The target is an archaeal thioredoxin, a member of a family of small proteins that carry out thiol-disulfide exchange. Its site is largely nonpolar and built mostly from loops.

Target sequence: MSGMADYPAVPVKVEDSTFDQFVQKYSLTVIDCWAPWCGPCRIVGPIVDALAKEYSGKVVFGKLNTDENPAVSGRFGIMAIPTMLVVKQGKLVDQIVGAVPKAKIEAVLKKYM

The starting binder has 80 residues: MKKLIKKALEAVSNDDDRFEFQEKDPDNPGISYYIEVYRVKGKLIVELEYKDEDGDYKAMSFRPKSITEKTLEKFFKVLQ

Folding the sequences together gives this model.
């Protein structure tokens, strides 16, 4: 089904208004919660970009700016960033708090794949 | 760690000011936290990094909405 493939190979911009649609659309999603002032978030951003491409068809990645989207951060009690929310079948199953090596992120993903 | 953060808040009054300190985890002495406190456009940023038990770096940031000891206590409770 070309043109209707809904497994993005790049991270999707996620907002408070689209968060529920995003996590319901795909079986396994990871949302990188970040902000422009966050130095460690700049380390994680490129890693998430690479993983979105590598795990296309298996995991869909999103990016959510917590400064612009306070409802998601409030709902999940996000205090420290970056924080990756791991959502399987619409349910939060894990969080990755902080900038960590790519291999650590992959280890978490493999638990839910 | 609480007293050092309070000292950092007193020392970091302008955007060019930075306060850095290192603190050992009292329950896990193999872990040392490197903490930097500074301001951007008058707003406080707390950055933290450390090596976890596997030897991998972990780094994160927090921006308190109010500059109080209680707000910083909440942040450090998340780390514990």
């Amino acid at each position: 089904m070309s043109g209707m493939a809904d497994y993005p190979a790049v991270p999707v911009k996620v907002e408070d208004s689209t968060f529920d649609q995003f996590v319901q659309k795909y079986s396994l999603t990871v949302i990188d919660c970040w902000a422009p002032w966050c130095g460690p978030c700049r380390i994680v951003g490129p890693i998430v970009d690479a993983l979105a491409k590598e795990y296309s068809g298996k995991v869909v990645f999103g990016k959510l700016n917590t400064d612009e989207n306070p409802a998601v951060s409030g709902r999940f009690g996000i205090m420290a960033i970056p924080t990756m929310l791991v959502v399987k079948q619409g349910k939060l199953v894990d969080q990755i708090v902080g900038a960590v090596p790519k291999a650590k992120i992959e280890a978490v993903l493999k638990k839910y794949m | 760690m609480k007293k050092l953060i309070k000292k950092a808040l007193e020392a970091v009054s302008n955007d060019d000011d930075r306060f850095e300190f290192q603190e050992k985890d009292p329950d896990n002495p193999g872990i040392s936290y490197y903490i930097e406190v500074y301001r951007v456009k008058g707003k406080l940023i707390v950055e933290l990094e450390y090596k976890d038990e596997d030897g991998d770096y972990k780094a994160m940031s927090f921006r308190p909405k109010s500059i109080t000891e209680k707000t910083l206590e909440k942040f450090f409770k998340v780390l514990q």

All structures and binding outcomes here come from computational prediction, not from measurement.

The site spans three stretches of the target: Trp37 to Pro40, Met79 to Pro82, and Val97 to Pro101. The binder lays its fourth strand across them, pairing its backbone with target Ile81 and Ala99. Each mutant is made from, and compared with, the working design, the best so far. Edits are always in the binder.

The first mutant combines Glu47→Asn and Phe62→Met. Glu47 grazes target Gly39 and Pro40, while Phe62 rests on Met79. The pair is expected to leave binding about as is, so the starting binder remains the working design. Asn47 has no steady contact, but Met62 still meets target Met79, suggesting that another greasy side chain can serve here.

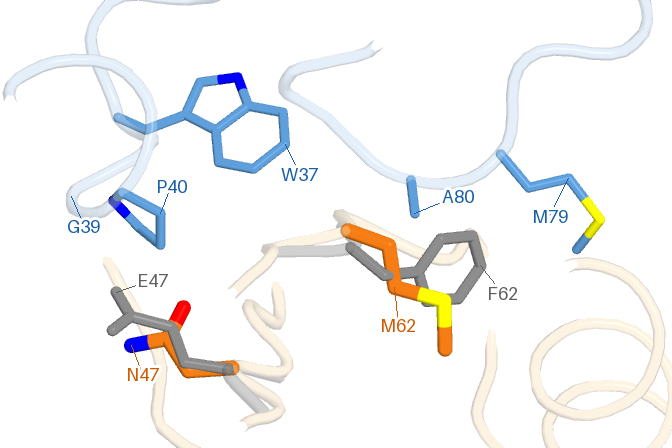
Phe62→Met and Glu47→Asn near target Trp37, Pro40 and Met79, with old side chains gray, new ones orange and target residues blue. These views use one predicted model apiece and draw its polar contacts as dashes; the text goes by what most predictions agree on, which may be fewer bonds.

Next come Ser61→Lys and Phe62→Asn. Ser61 sits against target Trp37 and Cys38 and makes the backbone bond to Ile81; Phe62 touches Met79. Applied to the working design, these edits strongly disfavor predicted binding. No reliable pose emerges. Lysine may crowd serine's place, and asparagine gives up a nonpolar surface.

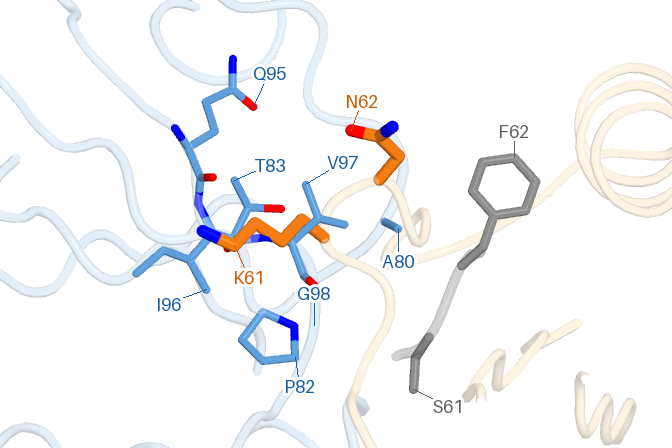
Ser61→Lys and Phe62→Asn overlaid on the earlier pose, near target Ala80, Pro82 and Val97.

Ser61→Arg and Phe62→Arg change the same strand positions, joined by Phe75→Tyr in the second helix, where phenylalanine contacts target Ala80. Think of this mutant as a large downgrade to predicted binding. Its placement is uncertain, plausibly because two bulky cations suit this nonpolar surface poorly.

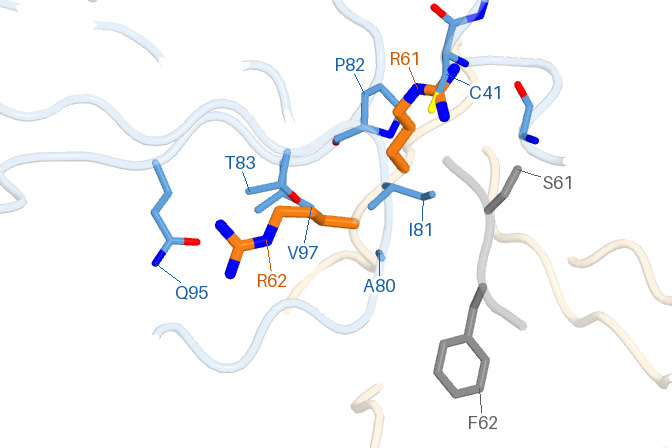
Ser61→Arg and Phe62→Arg overlaid on the earlier pose, near target Cys38, Ala80 and Ile81.

Another mutant carries Met60→Leu, Ser61→Glu and Lys74→Leu. Met60 covers target Ala80 and Gly98, Ser61 adjoins Trp37 and Cys38, and Lys74 brushes Met79. As modeled, the set appears to impair binding. Leu60 preserves methionine's contacts, but Leu74 loses touch, and Glu61 keeps its backbone bond while losing target Trp37. The larger, charged glutamate is a reasonable suspect.

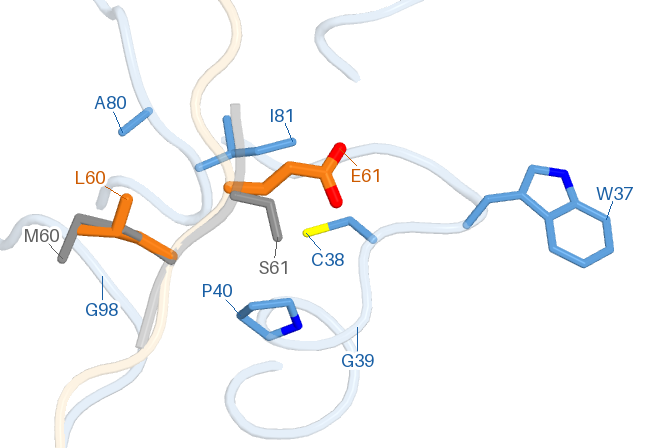
Ser61→Glu and Met60→Leu near target Trp37, Cys38, Ala80 and Gly98.

Ser61→Lys returns with Phe75→Gln, altering the contacts with target Trp37 and Cys38 and with Ala80, respectively. In the prediction, these edits greatly weaken binding. The binder finds no dependable position even with Phe62 intact, which casts suspicion on lysine, though the polar Gln75 could also contribute.

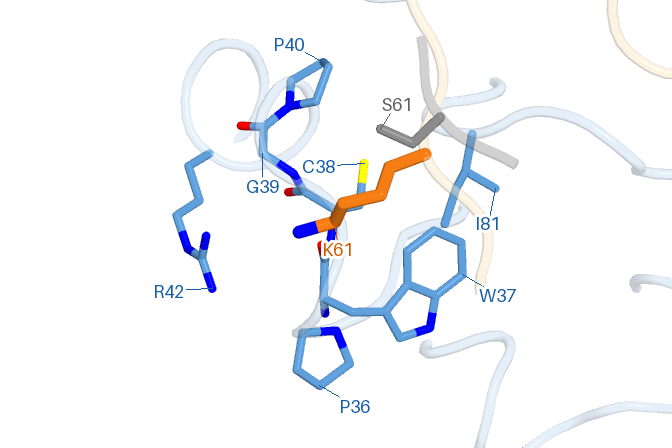
Ser61→Lys overlaid on the earlier pose, near target Trp37, Cys38 and Ile81.

Ile45→Leu and Phe62→Leu replace residues lying on target Trp37 and Met79. They likely leave predicted complex formation unaffected and are not kept. Leu45 retains the tryptophan contact, while Leu62 only skims target Trp37, Met79 and Ala80. Binder Arg63 trades its salt bridge to target Asp67 for hydrogen bonds to Ser73 and Ile78. Staying hydrophobic seems sufficient at both edited positions.

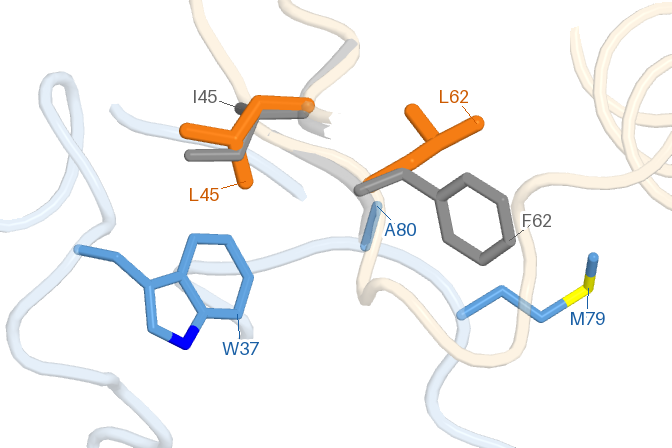
Phe62→Leu and Ile45→Leu near target Trp37, Met79 and Ala80.

Now take Tyr38→Lys, Glu47→Ala and Ser61→Leu. Tyr38 lightly touches target Trp37, Glu47 grazes Gly39 and Pro40, and Ser61 nestles by Trp37 and Cys38. This mutant is expected to weaken binding. Lys38 and Ala47 lose contact, and binder Lys58 loses a hydrogen bond to target Val97. Leu61 keeps serine's contacts and adds target Pro40, but its bulk may nudge the strand.

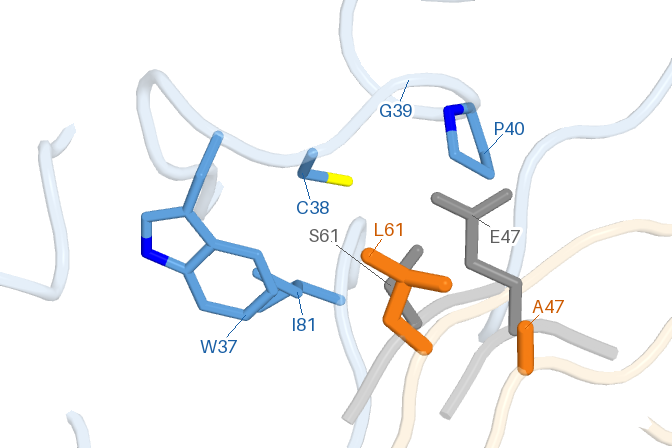
Ser61→Leu and Glu47→Ala near target Trp37, Cys38 and Pro40.

Glu10→Lys, Lys58→Glu and Met60→Pro follow. Glu10 has no steady contact, Lys58 bonds to the target's Val97 backbone and touches Val100, and Met60 covers Ala80 and Gly98. Applied to the working design, the trio heavily disfavors modeled binding. No convincing complex forms. Proline lacks an amide hydrogen and restricts the backbone, so it may distort the binding strand.

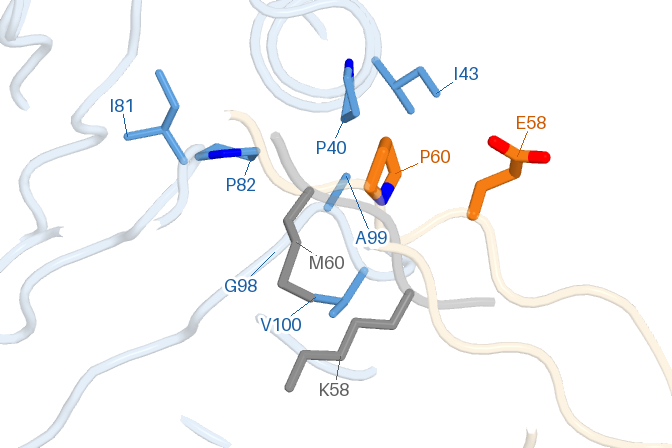
Met60→Pro and Lys58→Glu overlaid on the earlier pose, near target Ile81, Gly98 and Val100.

Glu47→Asp shortens the residue beside target Gly39 and Pro40, while Ser61→Pro replaces the backbone partner of target Ile81. Think of these as a severe downgrade to computed binding. The pose is unresolved, and proline probably disrupts that backbone pairing.

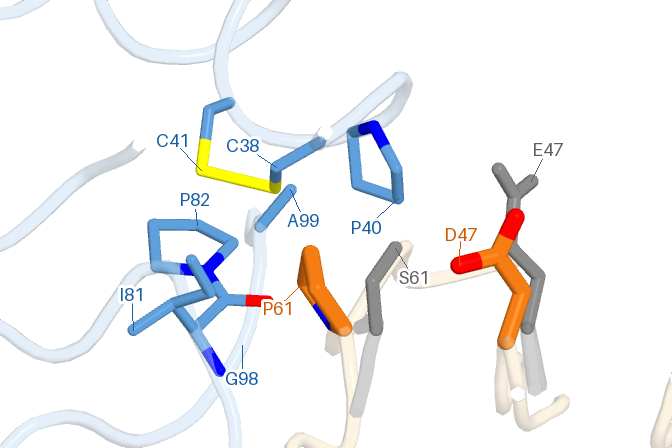
Ser61→Pro and Glu47→Asp overlaid on the earlier pose, near target Cys38, Pro40 and Ile81.

The next mutant has Arg63→Lys and Val78→Thr. Arg63, in the loop after the fourth strand, leans on target Trp37 and forms a salt bridge with Asp67; Val78 just reaches Met79. In the model, the pair appears to enhance binding greatly, and this mutant becomes the working design.

Lys63 lies against target Trp37, Ile78, Met79 and Ile81, hydrogen-bonds to Ser73, and pairs its backbone with Met79. Binder Lys43 and Pro64 also gain contact with target Trp37. The slimmer lysine may let the loop settle closer. Thr78 makes no steady contact, though its share of the gain cannot be separated.

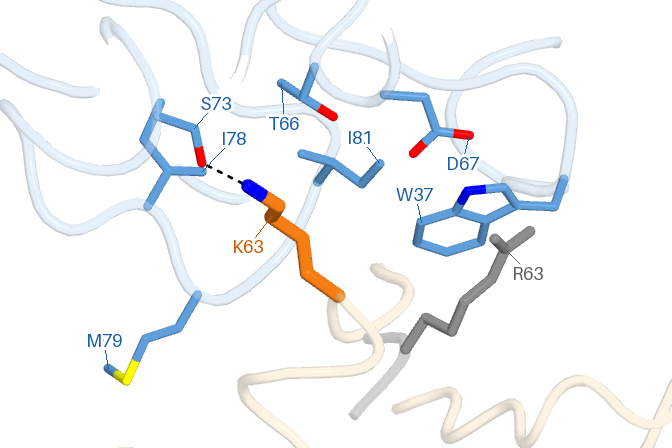
Arg63→Lys near target Trp37, Asp67, Ser73, Ile78, Met79 and Ile81.

On this background come Tyr57→Asp, Ser61→Thr and Phe62→Glu. Tyr57 skims target Ala99 to Pro101, Ser61 adjoins Trp37 and Cys38, and Phe62 now rests on Ala80. These edits sharply weaken predicted binding. No trustworthy pose remains. Two acids facing nonpolar surface could explain this, so threonine cannot be judged alone.

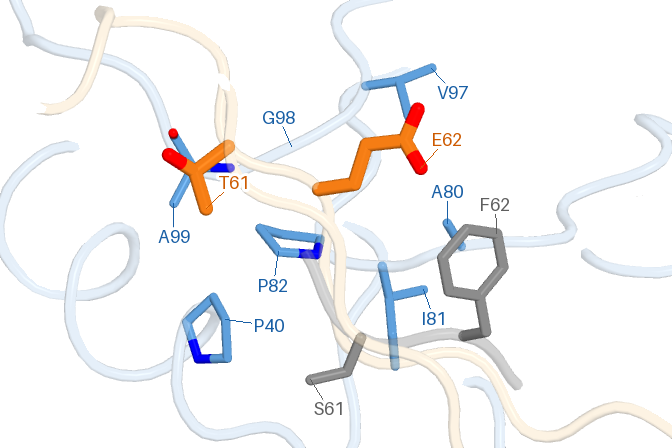
Ser61→Thr and Phe62→Glu overlaid on the earlier pose, near target Pro40, Ala80 and Ile81.

Ile45→Val, Ala59→Lys and Ser66→Gln are tried together. Ile45 touches target Trp37, Ala59 meets Pro40 and pairs with Ala99, and Ser66 hydrogen-bonds to the Met79 backbone. The combination likely disfavors modeled complex formation. Val45 and Lys59 keep their predecessors' contacts, but Gln66 loses the hydrogen bond, perhaps being too long for it. Binder Lys58 also lets go of target Val97.

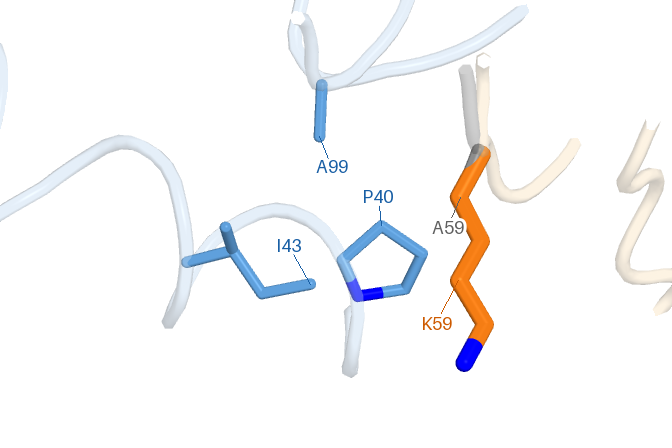
Ala59→Lys near target Pro40, Ile43 and Ala99.

Ser61→Tyr, Lys63→Val and Phe75→Pro alter the backbone partners of target Ile81 and Met79, and a helix residue now touching Met79, Ala80 and Val97. They are expected to weaken binding drastically. The binder cannot be placed with confidence. Tyrosine may be too large, valine too short, and proline disruptive to the helix.

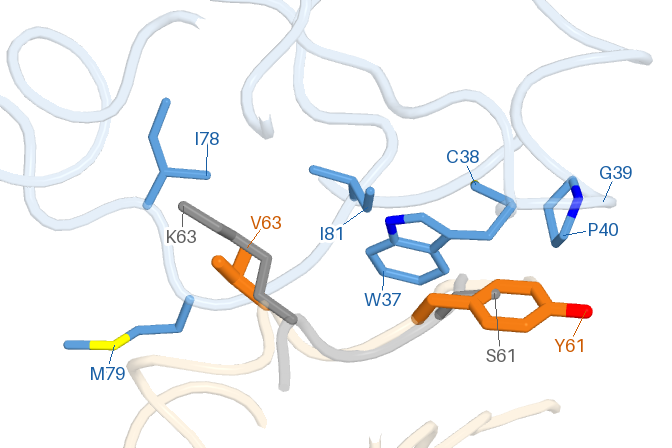
Ser61→Tyr and Lys63→Val near target Trp37, Cys38, Met79 and Ile81.

Consider Phe62→Glu, Pro64→Ala and Ser66→Leu, whose original residues contact target Ala80, Trp37 and Met79, respectively. Applied to the working design, they strongly disfavor predicted binding. No clear pose is found. Glutamate may again be mismatched with its nonpolar surroundings, and leucine has no hydroxyl for hydrogen bonding.

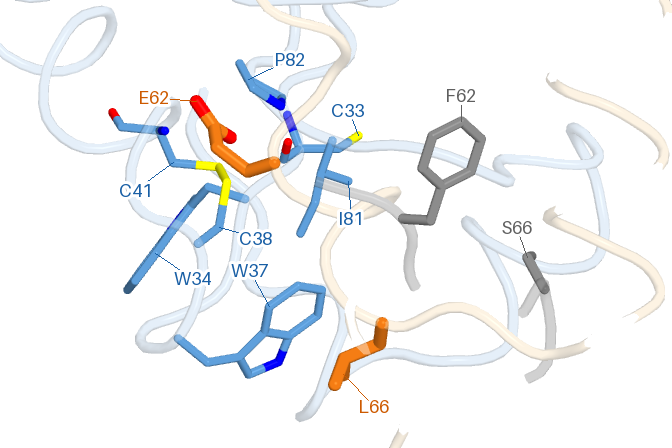
Phe62→Glu and Ser66→Leu overlaid on the earlier pose, near target Trp37, Cys38 and Ile81.

Asn28→Gly and Pro29→His change a binder loop with no steady target contact. Think of them as a major downgrade to predicted binding. Neither new residue reaches the target, yet binder Lys63 loses target Ile78 and its backbone bond to Met79, gaining a salt bridge with Asp67. The contacts do not explain how; a looser loop might unsettle the fold.

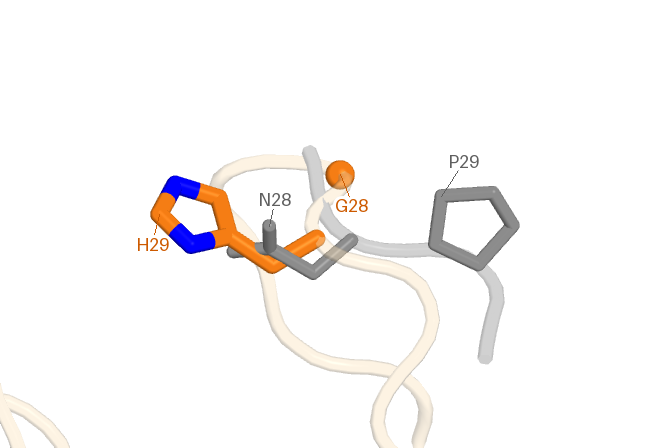
Asn28→Gly and Pro29→His, with the earlier binder overlaid on the new pose and no target residue close enough to draw.

Lys43→Met and Ile45→Val edit two third-strand residues that lie on target Trp37. As modeled, they appear to impair binding. Val45 keeps that contact but Met43 does not, and binder Lys63 again exchanges target Ile78 and Met79 for Asp67. Thinner coverage of the tryptophan may let the neighboring loop shift.

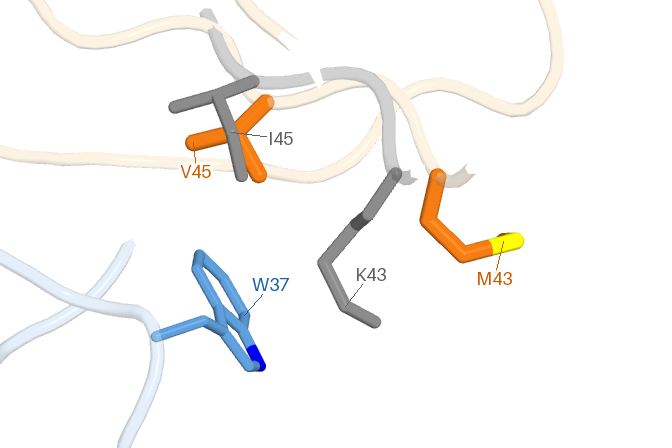
Lys43→Met and Ile45→Val beside target Trp37.

Ser61→Arg and Ser66→Lys replace the serines that bond to the backbone at target Ile81 and Met79. In the prediction, these edits greatly weaken binding. No reliable arrangement results, consistent with long cations fitting poorly where small residues approach the target closely.

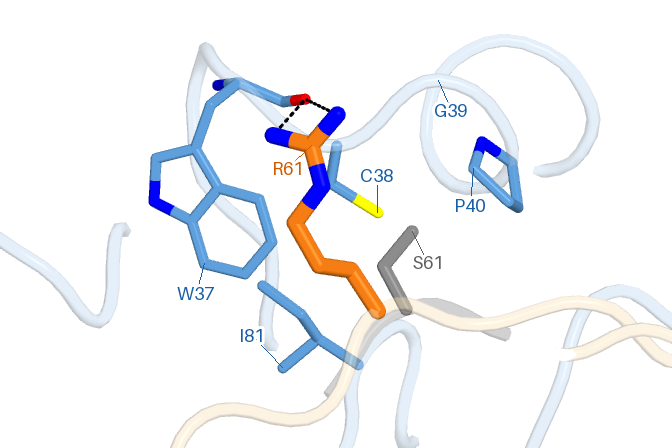
Ser61→Arg near target Trp37, Cys38 and Ile81.

Ala59→Gln, Phe62→Gln and Ser66→Ala affect contacts with target Pro40 and Ala99, with Ala80, and with Met79, respectively. They likely disfavor computed complex formation by a wide margin. The pose is again uncertain. Lysine at 59 allowed a pose, so the polar Gln62 and the missing hydroxyl at 66 are likelier causes.

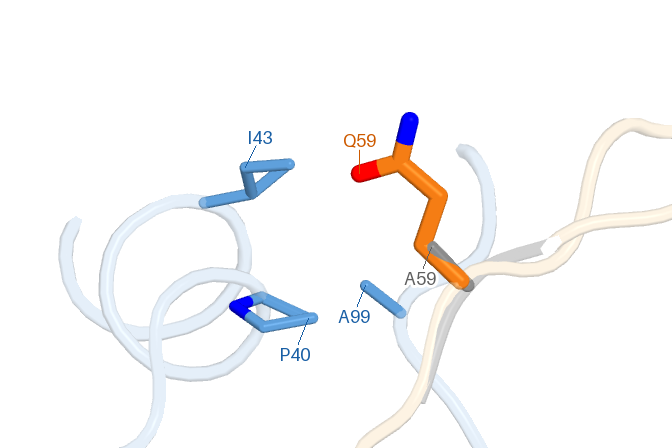
Ala59→Gln near target Pro40, Ile43 and Ala99.

Ser13→Lys, Tyr57→Val and Lys58→Ser form another mutant. Ser13 has no steady contact, Tyr57 skims target Ala99 to Pro101, and Lys58 bonds to Val97 and touches Val100. The set is expected to improve binding, and it becomes the working design.

Lys13 stays clear of the target, while Val57 and Ser58 only brush target Ala99 to Pro101. Binder Glu47 now rests on target Pro40 and Thr78 on Val97, although binder Asp54 and Asp56 lose salt bridges to target Lys104. Smaller side chains may let the strand seat better, but no single edit can be credited.

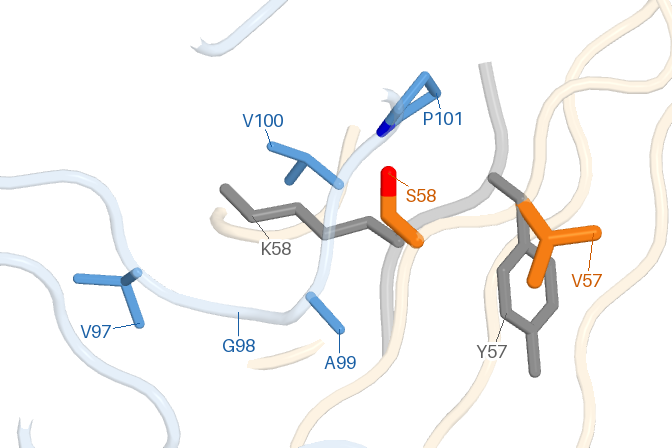
Lys58→Ser and Tyr57→Val near target Val97 to Pro101.

This last mutant is the best overall, carrying Ser13→Lys, Tyr57→Val, Lys58→Ser, Arg63→Lys and Val78→Thr. Its interface is confidently modeled, and its predicted binding is far better than the starting binder's.

Final sequence: MKKLIKKALEAVKNDDDRFEFQEKDPDNPGISYYIEVYRVKGKLIVELEYKDEDGDVSAMSFKPKSITEKTLEKFFKTLQ

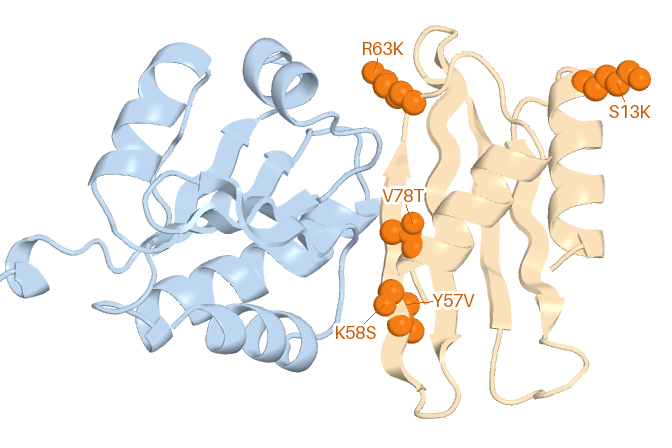
The final complex, with the target pale blue, the binder pale orange and side chains that differ from the start as orange spheres.

For this target, the predictions favor a binder strand that pairs with target Ala99 through Ala59 and with target Ile81 through Ser61. Position 61 appears to need a small side chain, since every mutant replacing its serine fares worse, though always alongside other edits. Binder positions 60, 62 and 75 suit hydrophobic residues over target Met79 and Ala80. At 62, methionine and leucine are tolerated, while every mutant with a polar or charged replacement loses its pose.

The predictions also favor covering target Trp37 with isoleucine or leucine at binder position 45 and lysine at 63, keeping serine at 66, and leaving the binder's Asn28–Pro29 loop intact. Salt bridges to target Asp67 and Lys104 seem dispensable. The edits to avoid are prolines in the binding strand, bulk at 61, and polar groups in place of the nonpolar side chains at the center of the interface.